# Designing an antibody against a Caudoviricetes coil containing protein

This site poses a mixed chemical problem: its helices display greasy and aromatic side chains among glutamates, so a binder has to cover nonpolar surface without stranding charges. The target is a coil containing protein from unclassified Caudoviricetes, possibly just one domain of it. All structures and binding changes here are computed predictions, not observations.

Target sequence: MKRYPATVVDYPKFYYAARRGGGSDIEWIRGQLSRLDRENRAIACEIYEDKYLNLFNQGRYLEAREAANRWLIEFASEYGISKKEMEEVKVSEKTRKRIFEMIERIKSMKPRAKTILELHRESMKGKGRI

Starting antibody Fv: VH: QVQLVQSGAEVKKPGESVKVSCKASGYSFAAYAIHWVRQAPGQGLEWMGWIFPRRGNTQYNEKFKGRVTITADKSTSTAYMELSSLRSEDTAVYYCARSMPGLQYWGQGTTVTVSS VL: DIQMTQSPSSLSASVGDRVTITCKASQNVYSKLAWYQQKPGKAPKLLISSANTLQSGVPSRFSGSGSGTDFTLTISSLQPEDFATYFCQQYYSNPRTFGQGTKVEIK

Here is the predicted structure of the unmutated complex.
Amino acid sequence: MKRYPATVVDYPKFYYAARRGGGSDIEWIRGQLSRLDRENRAIACEIYEDKYLNLFNQGRYLEAREAANRWLIEFASEYGISKKEMEEVKVSEKTRKRIFEMIERIKSMKPRAKTILELHRESMKGKGRI
Amino acid sequence: QVQLVQSGAEVKKPGESVKVSCKASGYSFAAYAIHWVRQAPGQGLEWMGWIFPRRGNTQYNEKFKGRVTITADKSTSTAYMELSSLRSEDTAVYYCARSMPGLQYWGQGTTVTVSS
Amino acid sequence: DIQMTQSPSSLSASVGDRVTITCKASQNVYSKLAWYQQKPGKAPKLLISSANTLQSGVPSRFSGSGSGTDFTLTISSLQPEDFATYFCQQYYSNPRTFGQGTKVEIK
């Protein structure tokens, strides 16, 4: 069974965002990227950035947004999983996690030690300004 | 105004190689995959593989295992398909097509005839 | 590999007829299915992507339906220019595979 993370760690550096306090396309973009495997997400981010910046740098701001977003939804539709397949993956991941947790509860009272990666992610989620 | 223009017909002998070109225009070449599809006389369509020109990554139909090589030259907006160790059953029309959605734009086809 | 089986292999119909072509996948392809029209001596033309998304410039008499393994292309009122061979194609997995084709002929 193929796995796609619930949150996307890669996203384009440049995308539409309204002024402070306004909306942006980032959550919609992350939604499209979540349909793709990691390699295809990296490719999609690179191409999205190129399409956005090409028109943005010409002062064609609305066209930049439209061109980049239209391309991304087409790319995700062609090379990504469907909404139905995504729902099945999410259900399967939830089911596997429940089974794993039940087995661990039966086998031991001791939680597993956190991995270096998990500890690193926790440190990165803290207040990084300090 | 997307156009895919392929190189001309080829006549080959068994054991030789053929390289078909596909020159693209009217769109951002690096942003769309180019697929290769062939059609033997009176037969259906057979997918050979694809290239995504941005990084040059490819996927191949294992049926052609090691005989097909797909490349792209971003500076000329041209994709290439090379089929080696030709057999008579490789006689077909070879098409390039741009994806998204599906195979939306097709080249005119290149007839490759393999005869002894 | 996912096998795509079209039904019928050929059919004869009159202008104005409703034509239905089916395509069955050997495995679930979700909605990753396209329909193409091909006339003799020409490259295929994309009619429908994602099982039911009609392509720009394709007449509204064409429609697609289905998901999973069973798909249908419908021509609601056949026109003279619709006599051609039609192919379905899955793009869920590699190798991408086509149905064997359905030839629509004038009665």
């Amino acid at each position: 069974m193929k796995r796609y993370p619930a949150t996307v760690v890669d996203y384009p550096k440049f995308y539409y965002a309204a002024r402070r306090g306004g909306g942006s396309d980032i959550e919609w973009i992350r939604g499209q990227l979540s349909r793709l495997d990691r390699e295809n997400r990296a490719i999609a981010c690179e191409i999205y950035e190129d399409k956005y910046l090409n028109l943005f740098n010409q002062g064609r701001y609305l066209e930049a947004r439209e061109a980049a977003n239209r391309w991304l939804i087409e790319f995700a539709s062609e090379y990504g999983i469907s909404k139905k397949e995504m729902e099945e993956v999410k259900v399967s991941e939830k089911t596997r996690k429940r089974i794993f947790e039940m087995i661990e509860r039966i086998k031991s009272m001791k939680p597993r030690a956190k991995t270096i990666l998990e500890l690193h992610r926790e440190s990165m989620k803290g207040k990084g300004r300090i | 105004q997307v156009q895919l223009v392929q190189s001309g017909a080829e006549v080959k002998k068994p054991g030789e190689s053929v390289k078909v070109s596909c020159k693209a225009s009217g769109y951002s070449f690096a942003a769309y995959a180019i697929h290769w599809v062939r059609q033997a006389p009176g037969q259906g369509l057979e997918w050979m593989g694809w290239i995504f020109p941005r990084r040059g990554n490819t996927q191949y139909n294992e049926k052609f295992k090691g005989r097909v090589t797909i490349t792209a030259d971003k500076s000329t907006s041209t994709a290439y398909m090379e089929l080696s160790s030709l057999r008579s059953e490789d006689t077909a029309v070879y098409y390039c097509a741009r994806s998204m959605p599906g195979l939306q734009y097709w080249g005119q086809g290149t007839t490759v005839t393999v005869s002894s | 590999d996912i096998q795509m089986t079209q039904s019928p292999s050929s059919l004869s119909a009159s202008v104005g007829d409703r034509v239905t072509i089916t395509c069955k996948a050997s495995q679930n392809v979700y909605s990753k299915l396209a329909w193409y029209q091909q006339k003799p001596g020409k490259a295929p033309k994309l009619l429908i992507s994602s099982a039911n998304t009609l392509q720009s410039g394709v007449p509204s008499r064409f429609s697609g339906s289905g998901s999973g393994t069973d798909f249908t292309l419908t021509i609601s009122s056949l026109q003279p220019e619709d006599f051609a061979t039609y192919f379905c194609q899955q793009y869920y997995s590699n190798p991408r595979t086509f149905g064997q084709g359905t030839k629509v002929e004038i009665k």

Numbering is sequential along each chain. Antibody residues are labelled heavy or light, and all others belong to the target. Each mutant is built from and compared with the current lead, initially the starting Fv.

## Mutant 1

With light Ser31Glu + Ser50Asn, predicted affinity for the target rises. In CDR-L1, light Glu31 rests against Ser82, where the serine had no steady partner. In CDR-L2, light Asn50 turns a glancing contact with Ser77 into a hydrogen bond. Longer polar side chains plausibly bridge gaps that serine cannot. Both mutations carry forward.

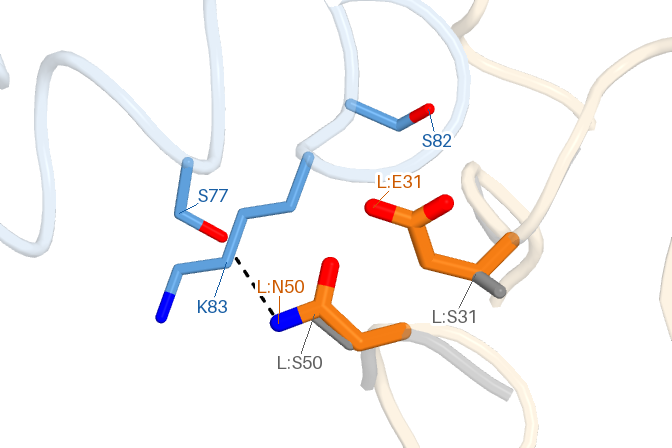
Light Ser31Glu + Ser50Asn near Ser77, Ser82 and Lys83, with old side chains gray, new ones orange and target residues blue. Here and below, any dashes link polar atoms that lie close in one sampled model; the text goes by what most predictions agree on, which may be fewer bonds.

## Mutant 2

Here's the takeaway for heavy Arg54Val + light Tyr92Arg: modelled binding improves. Heavy position 54, in CDR-H2, gives up salt bridges to Glu46 and Asp50 and sits against Ile43, Glu46 and Ile47. Light Arg92, in CDR-L3, replaces tyrosine's hydrogen bond to Glu85 with a salt bridge. Heavy His35 and Trp50 also engage Tyr79. Valine seems suited to the isoleucines and arginine to the acid, though their contributions can't be separated. This becomes the current lead.

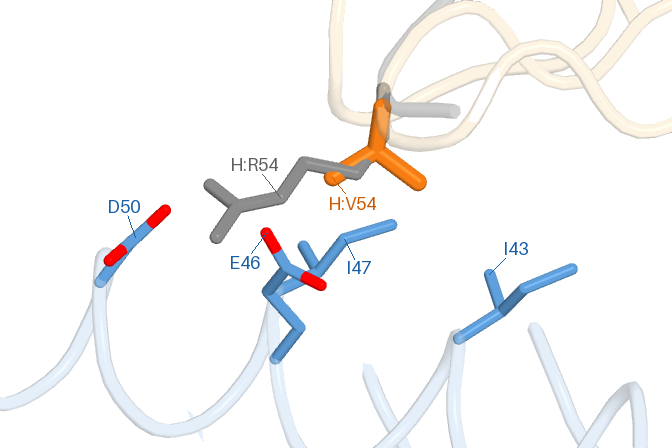
Heavy Arg54Val beside Ile43, Glu46, Ile47 and Asp50.

## Mutant 3

Our model suggests that heavy His35Arg + Phe52Ile severely hinders recognition of the target. Heavy Arg35, in CDR-H1, keeps the hydrogen bond to Tyr79 and adds a salt bridge to Glu78. Heavy Ile52, however, touches only Tyr79, whereas the phenylalanine also covered Ile43 and Phe75. The lost nonpolar contact may outweigh the new ion pair.

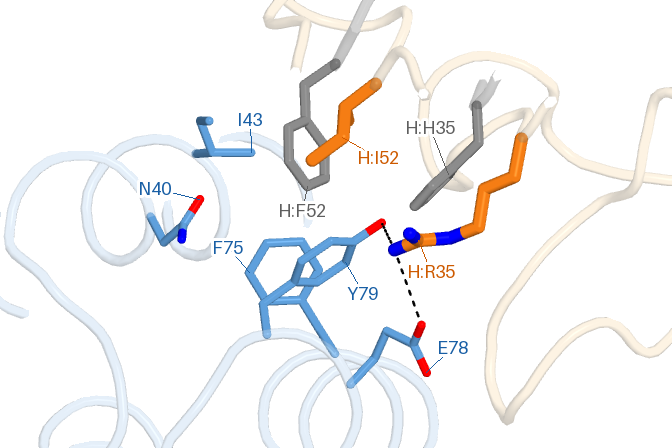
Heavy His35Arg + Phe52Ile with Ile43, Phe75, Glu78 and Tyr79.

## Mutant 4

With heavy Gly102His + light Asn50Tyr, predicted affinity stays about where it was. In CDR-H3, heavy His102 leans on Glu78 and hydrogen-bonds to it, as glycine did through its backbone. Light Tyr50 trades the Ser77 bond for contact with Ser82 and a bond to the Lys83 backbone. This looks like an even exchange, and the current lead stays.

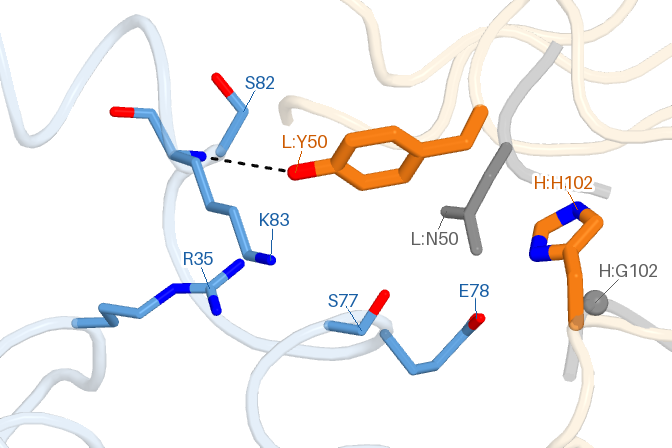
Heavy Gly102His + light Asn50Tyr with Ser77, Glu78, Ser82 and Lys83.

## Mutant 5

The takeaway for heavy Phe52Val + Asn57Tyr is that modelled binding deteriorates. Heavy Val52 keeps Ile43 but loses Phe75 and Tyr79, probably being too short to span them. Heavy Tyr57 still lies against Glu39 and Ile43, but without asparagine's hydrogen bond to Glu39. Either loss could matter.

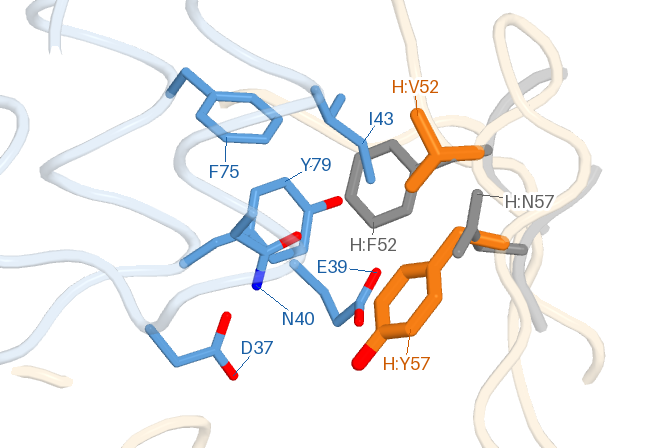
Heavy Phe52Val + Asn57Tyr with Glu39, Ile43, Phe75 and Tyr79.

## Mutant 6

Our model suggests that light Thr53Arg + Tyr91Phe enhances recognition. Light Arg53 reaches from CDR-L2 to form a salt bridge with Glu74, where threonine had no stable contact. Light Phe91 lies against Glu78 just as tyrosine did. The ion pair is an attractive explanation, but dropping the hydroxyl may help too. Both mutations join the current lead.

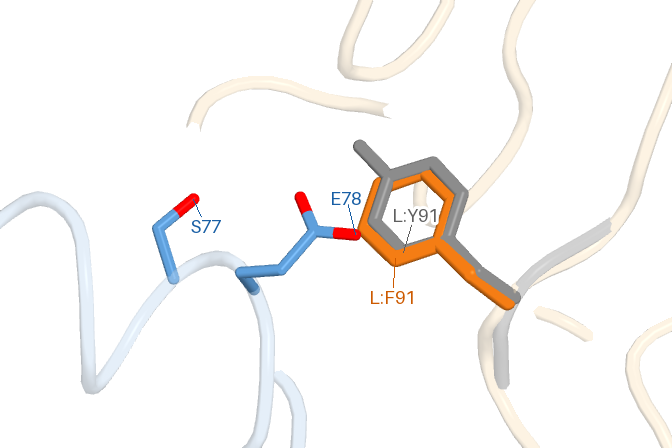
Light Tyr91Phe beside Ser77 and Glu78.

## Mutant 7

With heavy Ser28Asn + Ala31Phe, predicted affinity barely moves. Heavy position 28 has no steady partner either way. Heavy Phe31 keeps the backbone hydrogen bond to Trp71 and adds contact with Ile47, Asp50 and Lys51. That partly charged surface may offer a ring little reward. Neither mutation is kept.

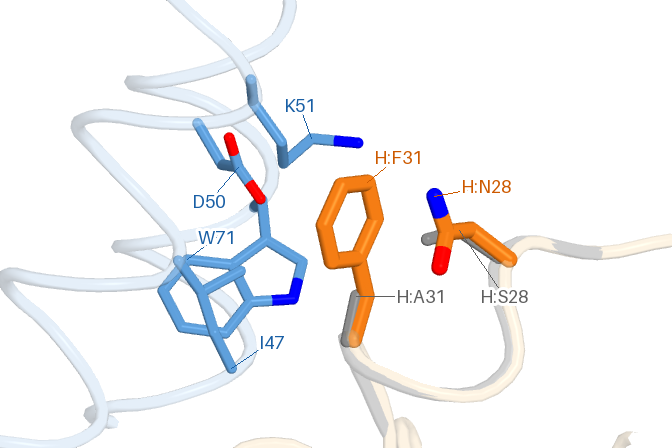
Heavy Ser28Asn + Ala31Phe with Ile47, Asp50, Lys51 and Trp71.

## Mutant 8

For heavy Arg55Asn + Gly56Asn, the takeaway is that modelled binding holds steady. Heavy Asn55 only brushes Ile43 and Glu46, giving up arginine's salt bridge to Glu46, while heavy position 56 remains without a steady contact. That bridge seems dispensable, perhaps because water competes for it. The current lead is unchanged.

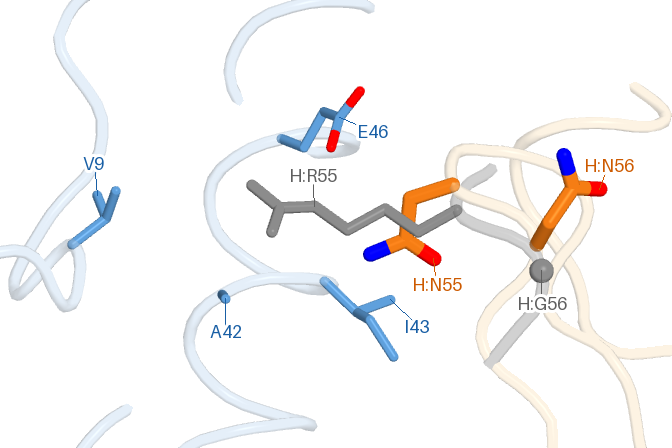
Heavy Arg55Asn + Gly56Asn near Ala42, Ile43 and Glu46.

## Mutant 9

Our model suggests that heavy Trp50Met + light Arg96Lys has little effect on recognition. Heavy Met50 takes over tryptophan's contact with Tyr79. Light Lys96 loses both the salt bridge to Glu78 and the hydrogen bond to its backbone. The contacts don't explain why this is tolerated. The pair is not adopted.

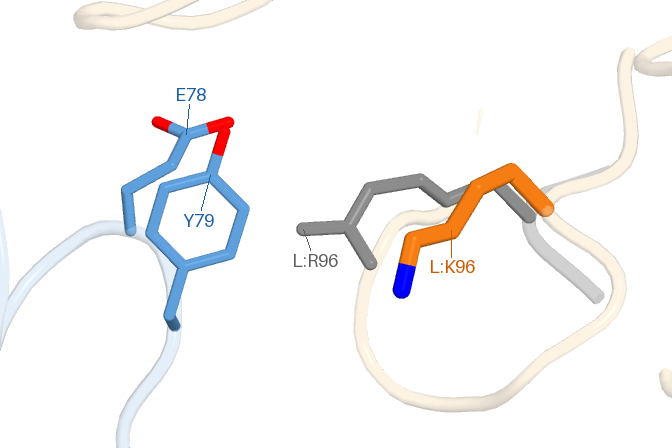
Light Arg96Lys near Glu78 and Tyr79.

## Mutant 10

With heavy Phe52Pro + Arg55Ile, predicted affinity falls. Heavy Pro52 retains only Ile43, although heavy Pro53 picks up Phe75. Heavy Ile55 loses the Glu46 salt bridge. Since mutant 8 tolerated losing that bridge, the missing aromatic ring is the likelier cause.

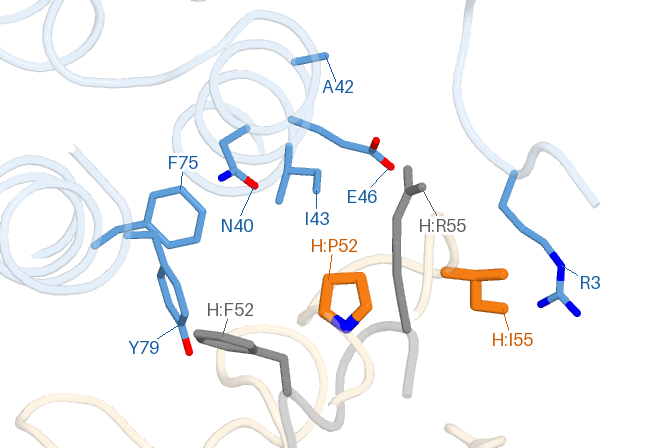
Heavy Phe52Pro + Arg55Ile with Ile43, Glu46, Phe75 and Tyr79.

## Mutant 11

Here's the takeaway for heavy Pro101Ile + Gly102Asp: modelled binding weakens. Heavy Ile101 settles against Ser77, where proline only grazed Glu74 and Glu78. Heavy Asp102 preserves the backbone bond to Glu78 but puts a negative charge beside it, and the salt bridge from light Arg53 to Glu74 disappears. Repulsion and a reshaped loop may both contribute.

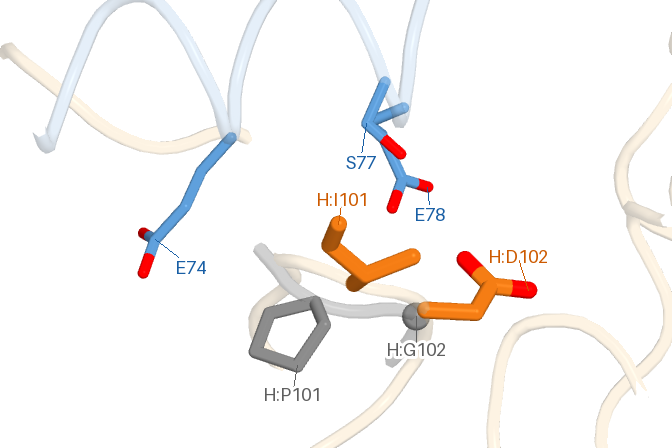
Heavy Pro101Ile + Gly102Asp with Glu74, Ser77 and Glu78.

## Mutant 12

Our model suggests that heavy Phe52Gly + light Arg92Gln greatly impairs recognition. The complex can't be placed reliably, so the new contacts are unknown. The pair removes both the ring covering Ile43, Phe75 and Tyr79 and the charge paired with Glu85, plausibly weakening the hold of both chains.

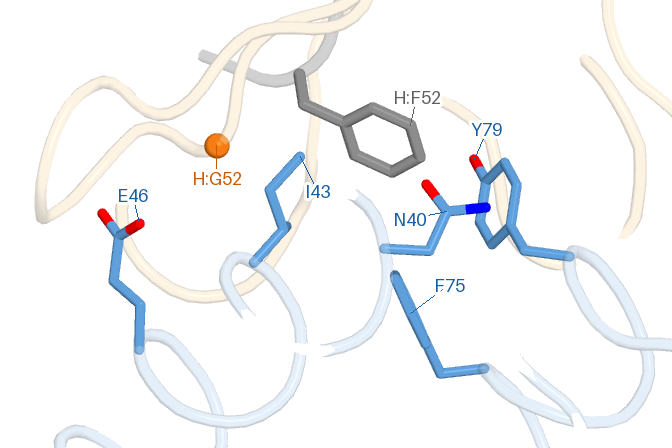
Heavy Phe52Gly with Ile43, Phe75 and Tyr79.

## Mutant 13

With heavy Gly102Asn + light Lys32Thr, predicted affinity drops. Heavy Asn102 keeps the backbone bond to Glu78. Light Lys32, in CDR-L1, hydrogen-bonded to the backbone of Ser77 and Gly80 and lay against Ile81, whereas threonine merely skims Ser82. Lysine's reach appears useful despite the like charge of nearby Arg35, though the asparagine may share responsibility.

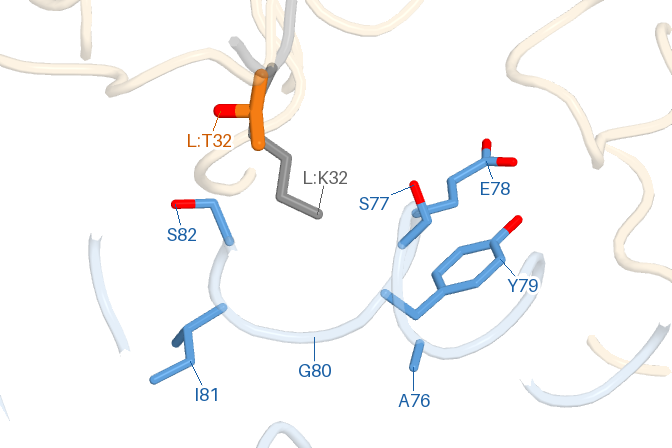
Light Lys32Thr beside Ser77, Gly80, Ile81 and Ser82.

## Mutant 14

The takeaway for heavy Val54Leu + light Phe91Tyr is that modelled binding deteriorates. Heavy Leu54 keeps Glu46 and Ile47 but loses Ile43. Light Tyr91 restores the starting hydroxyl and still rests on Glu78. Valine's compact shape may fit better, or the hydroxyl may carry a cost that the contacts don't reveal.

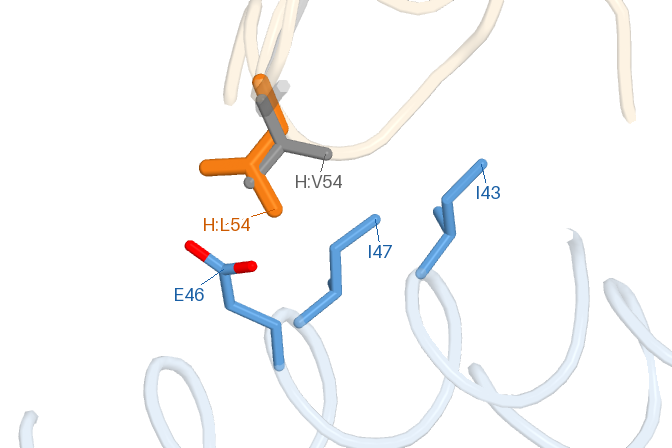
Heavy Val54Leu beside Ile43, Glu46 and Ile47.

## Mutant 15

Our model suggests that light Arg53Thr + Arg92Tyr hinders recognition. These reversions remove the salt bridges to Glu74 and Glu85. Light Thr53 finds no steady partner, while light Tyr92 touches and hydrogen-bonds to Lys2 and Glu85, apparently without compensating. This supports the arginines as a pair, without ranking them.

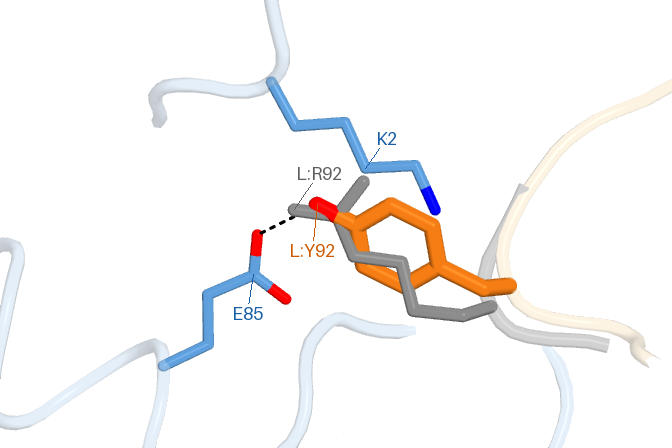
Light Arg92Tyr with Lys2 and Glu85.

## Mutant 16

With heavy Ala31Lys + light Lys32Thr, predicted affinity falls sharply. Heavy Lys31 gains a salt bridge to Asp50 and contact with Ile47 and Lys51, but loses the backbone bond to Trp71. Light Thr32 rests on Ser82 and again lacks the bonds to Ser77 and Gly80. Losing backbone-mediated bonds on both chains may explain the steep drop.

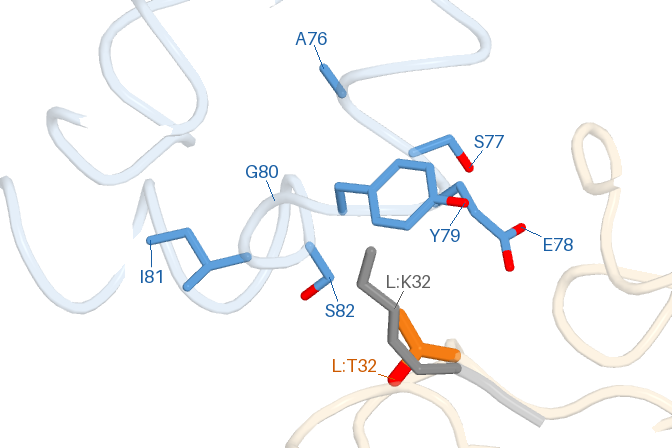
Light Lys32Thr with Ser77, Gly80, Ile81 and Ser82.

## Mutant 17

Here's the takeaway for heavy Ala33Glu + Gly102Glu: modelled binding deteriorates badly. No trustworthy binding arrangement emerges. In the current lead, heavy Ala33 just reaches Tyr79 and heavy Gly102 bonds to Glu78, so the larger, acidic replacements probably bring crowding and repulsion.

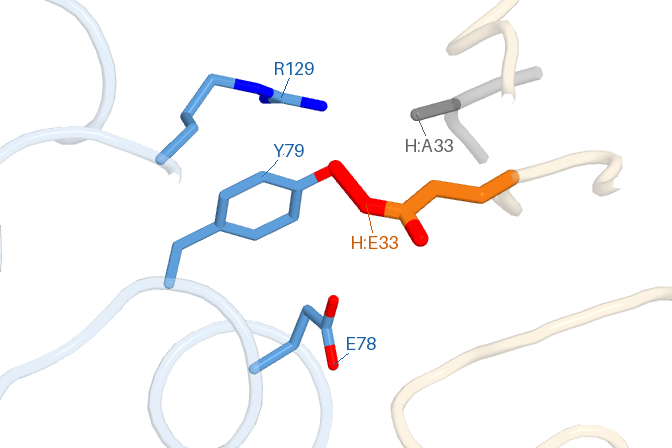
Heavy Ala33Glu with Glu78, Tyr79 and Arg129.

## The resulting design

Mutant 6 is the best overall, with a confidently modelled interface and predicted binding far better than the start. It carries heavy Arg54Val and light Ser31Glu + Ser50Asn + Thr53Arg + Tyr91Phe + Tyr92Arg.

Final Fv: VH: QVQLVQSGAEVKKPGESVKVSCKASGYSFAAYAIHWVRQAPGQGLEWMGWIFPVRGNTQYNEKFKGRVTITADKSTSTAYMELSSLRSEDTAVYYCARSMPGLQYWGQGTTVTVSS VL: DIQMTQSPSSLSASVGDRVTITCKASQNVYEKLAWYQQKPGKAPKLLISNANRLQSGVPSRFSGSGSGTDFTLTISSLQPEDFATYFCQQFRSNPRTFGQGTKVEIK

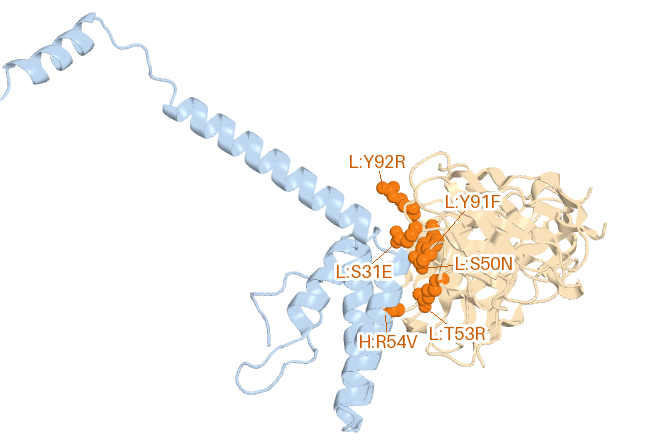
The final complex, with the target pale blue, the binder pale orange and side chains that differ from the start as orange spheres.

## What this target wants

The predictions favor nonpolar cover from the heavy chain: an aromatic ring at heavy 52 across Ile43, Phe75 and Tyr79, and a compact valine at heavy 54 against Ile43 and Ile47. Heavy Met100, never varied, spans Trp71 through Tyr79.

On the light chain, they favor arginines at 53 and 92 facing Glu74 and Glu85, phenylalanine at 91 against Glu78, and lysine at 32 reaching the backbone of Ser77 and Gly80. Polar light Glu31 and Asn50 supply hydrogen bonds to Ser82 and Ser77.

They argue against shrinking heavy Phe52, shortening light Lys32, or placing acids near Glu78 and Tyr79. Extra contacts or salt bridges alone don't guarantee a predicted gain. Because every mutation came paired with another, these single-position preferences remain inferences.